The binder covered a stretch of β-strands and loops on a bacterial protein containing a transcriptional coactivator p15 (PC4) C-terminal domain. This surface mixed lysines and arginines with tyrosine, proline and small polar residues.

Target sequence: MKAKTKQKQIEVGRIVLSDEQDLVASIVNDEKLDIRVFMNTDSYTGPTKRGIRFYLFDDIWPEFKKLIEKVDKTYEEL

The starting design was a helical minibinder of 77 residues: QSLAERLARRGEEIAESVTTEEEAEEFDEKADQLTDAFLASDEEGEGPPADIAFHELQQSLDNLQDEVEERVEALQQ

Backbone model:
Amino acid sequence: MKAKTKQKQIEVGRIVLSDEQDLVASIVNDEKLDIRVFMNTDSYTGPTKRGIRFYLFDDIWPEFKKLIEKVDKTYEEL
Amino acid sequence: QSLAERLARRGEEIAESVTTEEEAEEFDEKADQLTDAFLASDEEGEGPPADIAFHELQQSLDNLQDEVEERVEALQQ
């Protein structure tokens, strides 16, 4: 089967949040990170408006990784 | 007329004039800006209706991108 390539959005991975929700990370246009809740219910399968989207270039991606490291440290100390 | 419908129509207007590879690449950025505008707005609110509208806008912009890419390829024969 030949996949239709739209380099606009590439799903990188997902985390199962519940029976009906996933948290999906995608790269958009080779330049943005999109992290978003997707639903999979009887009435709707697809993305939701709940998420974040921001550019990865310059210092943004390194700073985001540092932000996540801070979250990890804070969580470990609870 | 909903925000998603207005943004989709704006995308259609931009796509109608695309004839070169440079313009098709610029359309990617303009489509992303329309997506950003939808996500930044409070007009649609939150919940399933807004989620569906978002999804429909993304599908519309994806279809337009395919159309402009196909048009540009055809013109370069």
């Amino acid at each position: 089967m030949k996949a239709k390539t739209k380099q606009k959005q590439i799903e990188v991975g997902r985390i199962v949040l519940s029976d009906e929700q996933d948290l999906v990370a995608s790269i958009v246009n080779d330049e943005k990170l999109d992290i978003r809740v997707f639903m999979n219910t009887d009435s709707y399968t697809g993305p939701t408006k709940r998420g974040i989207r921001f550019y990865l270039f310059d210092d943004i991606w390194p700073e985001f990784k540092k932000l996540i490291e801070k979250v990890d440290k804070t969580y470990e100390e609870l | 007329q909903s925000l998603a419908e207005r943004l989709a129509r704006r995308g259609e207007e931009i796509a109608e004039s695309v004839t070169t590879e440079e313009e098709a690449e610029e359309f990617d950025e303009k489509a992303d800006q329309l997506t950003d505008a939808f996500l930044a707005s409070d007009e649609e609110g939150e919940g399933p209706p807004a989620d569906i509208a978002f999804h429909e806008l993304q599908q519309s912009l994806d279809n337009l991108q395919d159309e402009v890419e196909e048009r540009v390829e055809a013109l370069q024969q």

All structures and outcomes described here were computed, and none was measured in an experiment.

The first candidate was L39->E + S41->Q. L39, in helix 2, had rested against target R36, and the backbone of loop residue S41 had hydrogen-bonded to target K49. The pair was expected to weaken binding. No reliable pose emerged. Losing leucine's nonpolar contact may have mattered, but neither swap was tried alone.

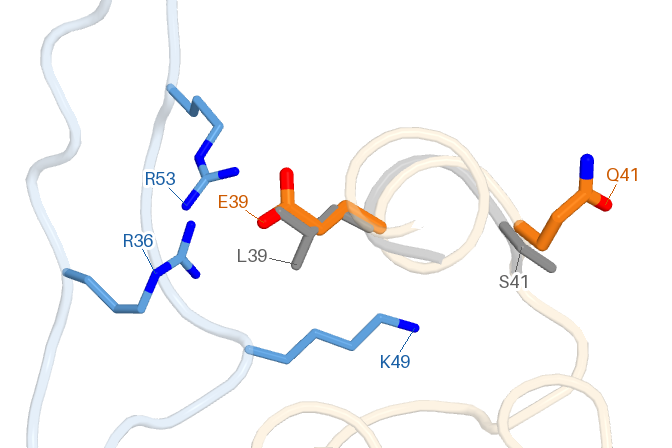
L39->E + S41->Q laid onto the earlier pose near target R36, K49 and R53, with old side chains gray, new ones orange and target residues blue. Each close-up shows one of several predicted models, with close polar atoms joined by dashes; only those that persist from model to model count as bonds in the text.

P48->L changed a helix 3 proline that had no consistent contact with the target. The mutation was predicted to boost affinity greatly, and this became the running best. L48 lay against target Y44, while binder D28 and L39 gained contacts with target K8 and R53, respectively. Leucine probably gave the aromatic ring a nonpolar partner, and removing proline may also have steadied the helix.

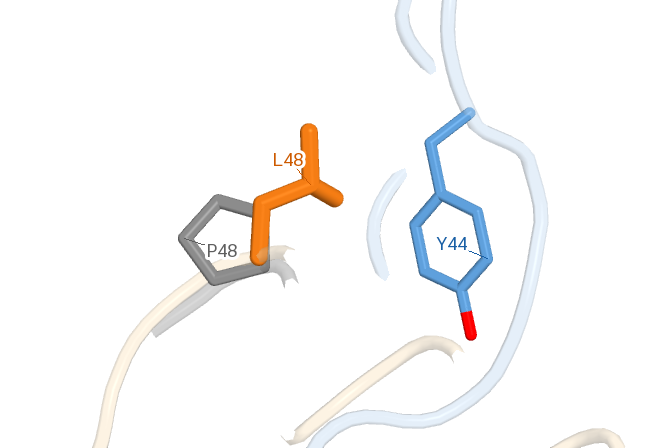
P48->L beside target Y44.

In E46->D + E69->L, loop residue E46 had grazed target K49, and E69 in helix 3 had formed a salt bridge with target K4. The variant's modelled grip was about as tight as before, and it was set aside. D46 still grazed K49, and L69 only brushed target T5, suggesting that the bridge was dispensable.

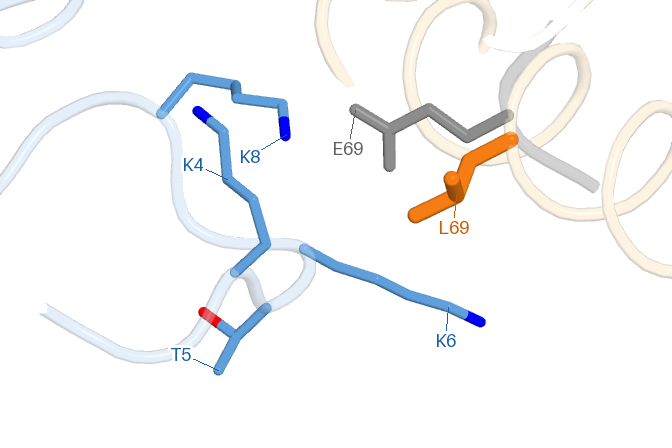
E69->L near target K4, T5, K6 and K8.

E56->S shortened a helix 3 side chain with no regular target partner. The swap was expected to leave binding essentially as it was, and the running best stood. Serine found no partner either, consistent with a position outside the interface.

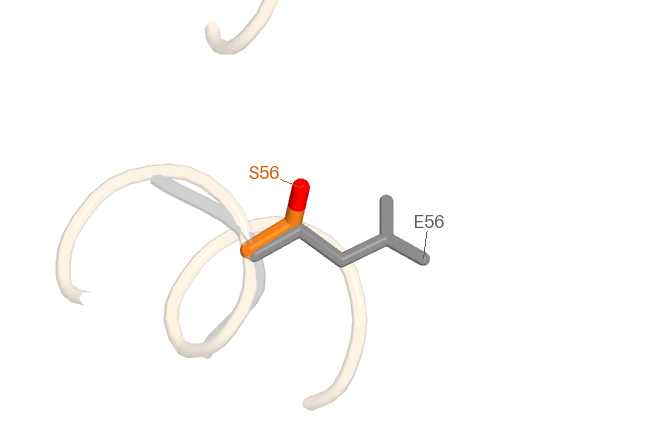
E56->S, with no target residue close enough to be drawn.

E46->A + F54->V altered the loop glutamate near target K49 and a helix 3 phenylalanine nestled against target R36, P47 and T48. The mutations were predicted to compromise affinity severely. The binder could not be placed with confidence. Valine probably could not fill the ring's space, although the loop swap may have contributed.

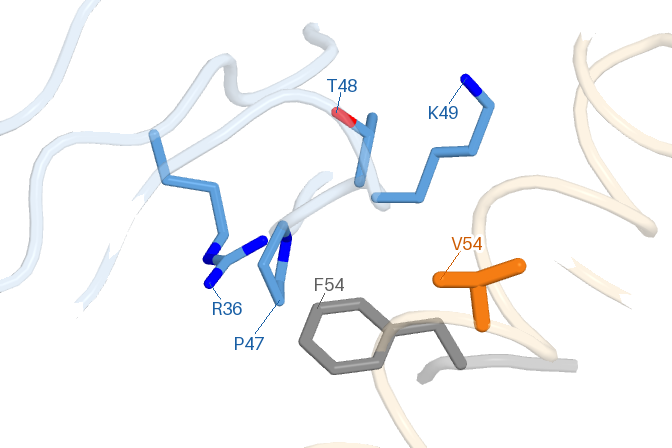
F54->V among target R36, P47, T48 and K49.

Next came E29->W + Q65->L. E29 in helix 2 had hydrogen-bonded to target Y55 while sitting near the like-charged target E31, and Q65 in helix 3 had leaned on target K8. The computed grip was far looser. W29 only skimmed target E31 and Y55, and L65 hardly reached target Q7. Both nonpolar replacements apparently gave up contacts for little in return.

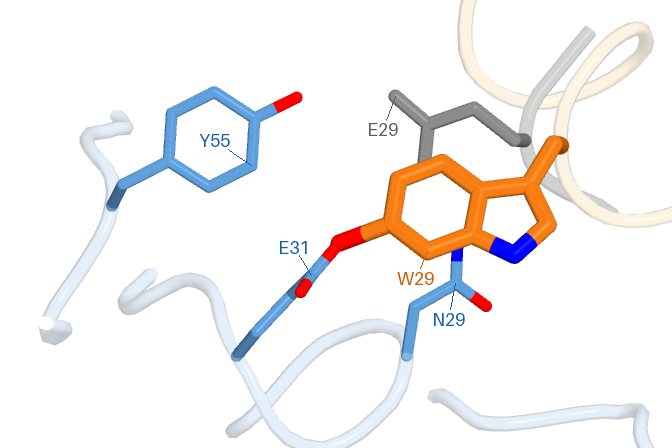
E29->W near target N29, E31 and Y55.

D36->N + E46->K neutralized a helix 2 aspartate salt-bridged to target K32 and R53, and reversed the loop charge beside target K49. This was expected to weaken binding sharply. No dependable pose resulted. Either swap could have hurt, since asparagine cannot form salt bridges and the new lysine might have repelled K49.

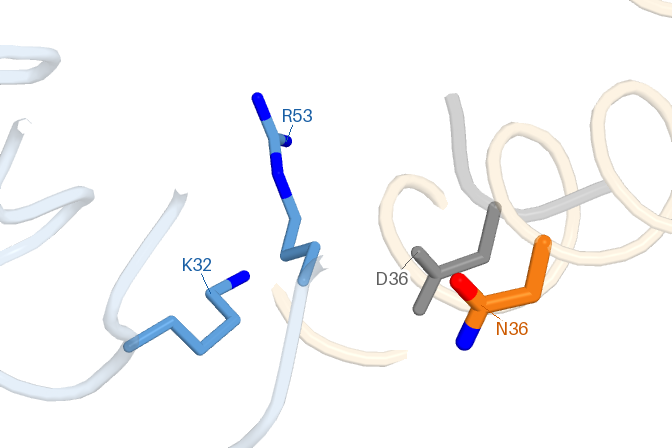
D36->N beside target K32 and R53.

I52->D + E69->I changed two helix 3 residues, the first in contact with target Y44 and the second paired with target K4. Predicted affinity fell steeply, and the binding geometry was uncertain. Because position 69 had tolerated leucine, the likelier cause was a charge replacing the nonpolar contact with Y44, though I52->D was not isolated.

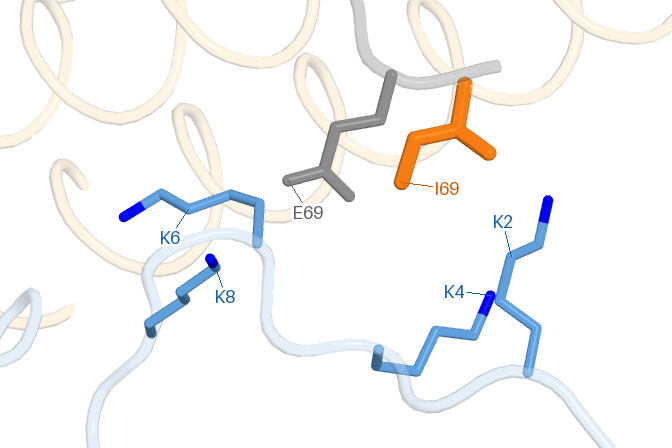
E69->I near target K2, K4, K6 and K8.

E29->R + E56->S reversed the charge next to target E31 and Y55 and repeated the serine swap away from the interface. The variant's modelled grip was tighter, and it became the running best. R29 made only glancing contact with target N29 and E31, and binder D32 lost its packing against target K32. Since E56->S alone had changed little, arginine probably supplied the gain, perhaps by turning repulsion from E31 into attraction. Merely removing the acid had not sufficed in E29->W + Q65->L.

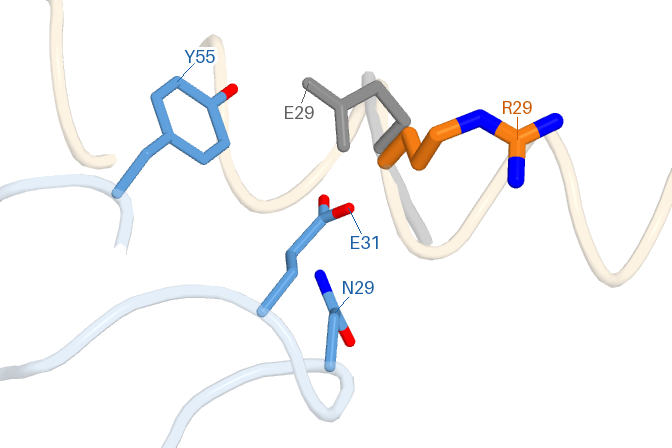
E29->R near target N29, E31 and Y55.

In T35->I + P49->A, T35 of helix 2 had brushed target R53, while P49 of helix 3 had no lasting target contact. The pair was expected to improve binding, and both swaps were carried forward. I35 still only brushed R53 and A49 gained no partner, so the contacts did not explain the result. Both new residues generally suit helices better than those they replaced, which may have helped.

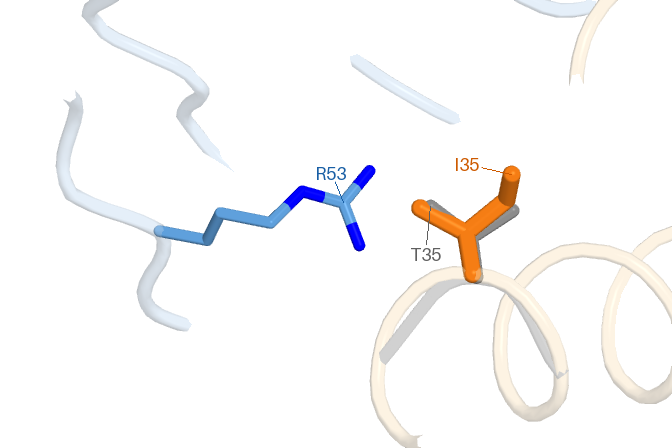
T35->I beside target R53.

Q58->K replaced a helix 3 glutamine that lightly touched target P47. The mutation was predicted to leave affinity about the same, and it was not kept. K58 grazed target Q9, and binder H55 gained a hydrogen bond to target Y44, apparently without net benefit.

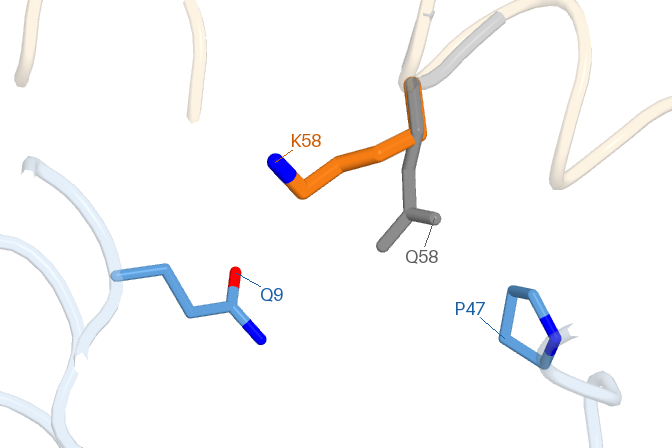
Q58->K near target Q9 and P47.

A50->E + D51->V changed neighbors in helix 3. A50 had skimmed target K49. D51 had sat against target Y44 and T48, hydrogen-bonding through its own backbone to Y44 and also bonding to the backbone of K49. The computed grip was much looser, with no trustworthy pose. Valine cannot make aspartate's side-chain hydrogen bond, a plausible cause, though the added bulk at position 50 could have shared the blame.

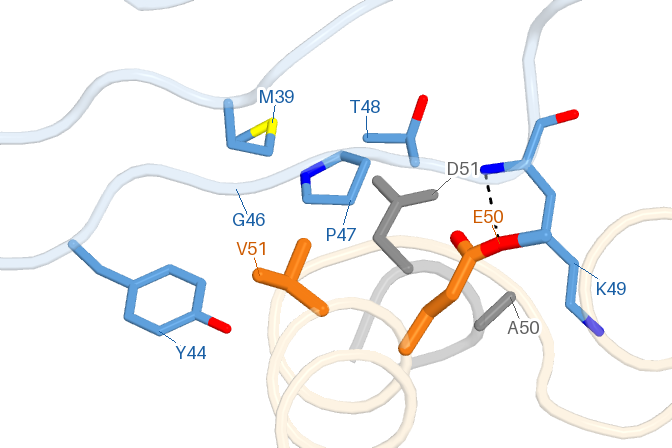
A50->E + D51->V near target Y44, P47, T48 and K49.

D36->A + E70->Q removed the aspartate bridging target K32 and R53, along with a helix 3 charge that had no stable target partner. The swaps were expected to weaken binding greatly, and no convincing complex was found. Both candidates lacking D36 thus fared badly, which pointed to its salt bridges, although each carried a second swap.

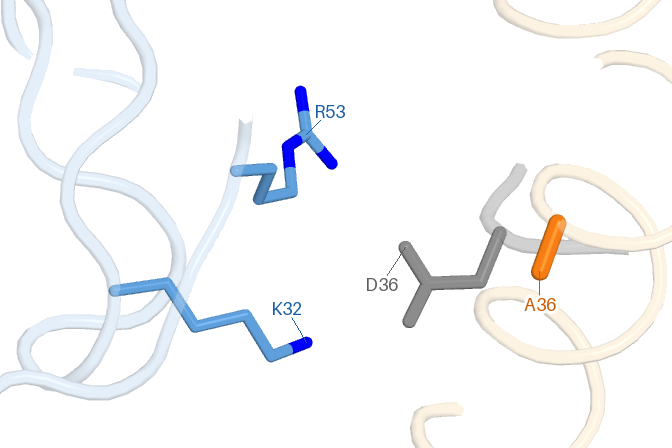
D36->A beside target K32 and R53.

In D32->L + L48->W, D32 of helix 2 had touched target V28 and formed salt bridges with target K32 and R53, while L48 had lain against target Y44. The mutations were predicted to compromise affinity heavily. The binder's placement was unresolved. Lost charge pairing, crowding by tryptophan, or both could have been responsible.

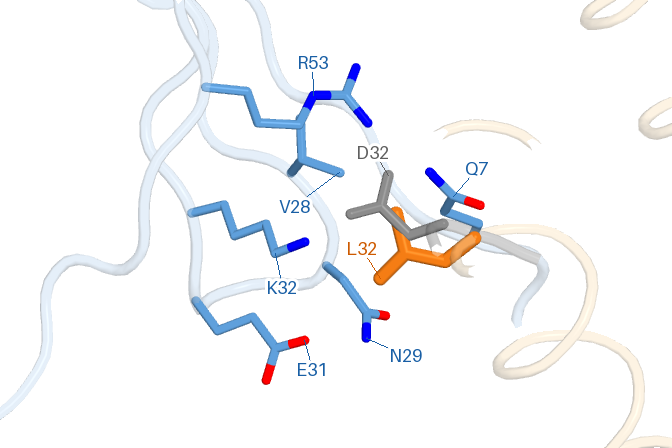
D32->L near target V28, E31, K32 and R53.

D28->Y + E46->W introduced two aromatic residues. D28 in helix 2 had packed against and salt-bridged target K8, with a backbone hydrogen bond to target N29, and E46 had grazed target K49. The modelled grip was far looser. Y28 kept only the packing against K8, W46 lay against target K49 and R50, and binder Q65 gained contact with K8. The added contacts apparently could not offset the lost polar bonds or the cost of fitting larger side chains.

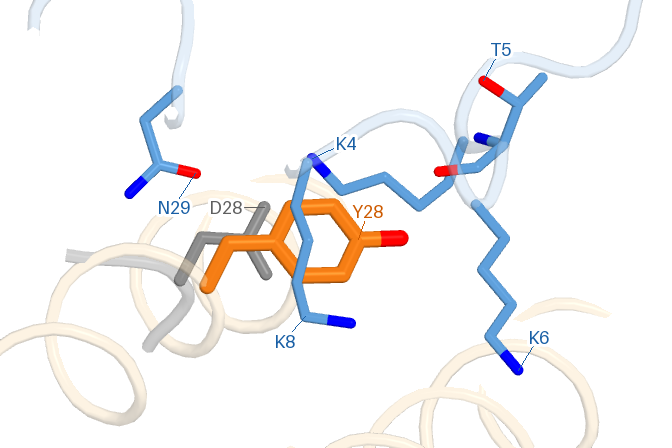
D28->Y near target K4, K6, K8 and N29.

D28->N replaced the same partner of target K8 and N29 with an uncharged residue of similar size. It was expected to leave binding roughly unchanged, and the running best stayed. N28 lost the salt bridge but kept the packing and the backbone hydrogen bond, and binder Q65 again met K8. The charge at position 28 therefore seemed unnecessary.

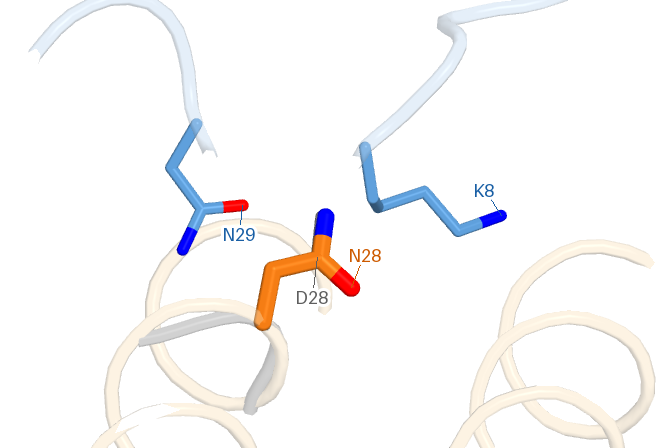
D28->N beside target K8 and N29.

The best design overall carried P48->L + E29->R + E56->S + T35->I + P49->A. It had a confidently modelled interface and was predicted to bind far better than the starting design.

Final sequence: QSLAERLARRGEEIAESVTTEEEAEEFDRKADQLIDAFLASDEEGEGLAADIAFHSLQQSLDNLQDEVEERVEALQQ

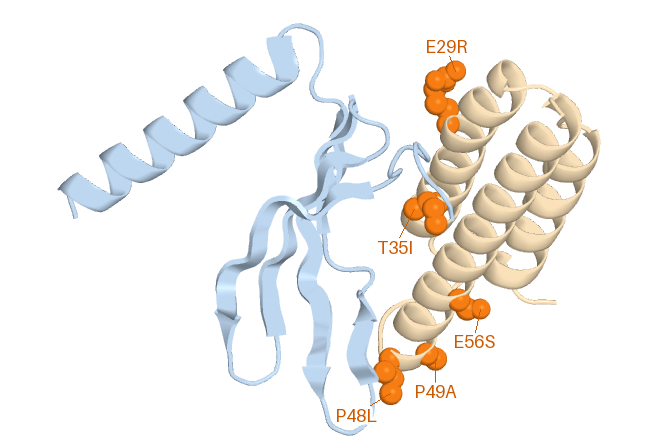
The final complex, with the target pale blue, the binder pale orange and the side chains that differ from the start as orange spheres.

Overall, the predictions favored a binder with acidic side chains at 32 and 36, facing target K32 and R53, and aliphatic ones at 48 and 52, against target Y44. They also favored keeping aromatic F54 against target R36, P47 and T48, nonpolar L39 against target R36, and D51 bonded to the target backbone. Of these, only leucine at 48 was supported by a single swap, and the rest were inferred from contacts and paired swaps. Binder F38 and H55 also lined the interface but were never varied.

At the edges, the predictions favored arginine at 29 and the pairing of I35 with A49, while tolerating asparagine at 28, serine at 56, lysine at 58 and leucine at 69. They argued against stripping the acids from 32, 36 or 51, putting acids at 39 or 52, or shrinking F54. Large aromatic residues at 28, 29, 46 or 48 appeared only in paired swaps predicted to bind far worse.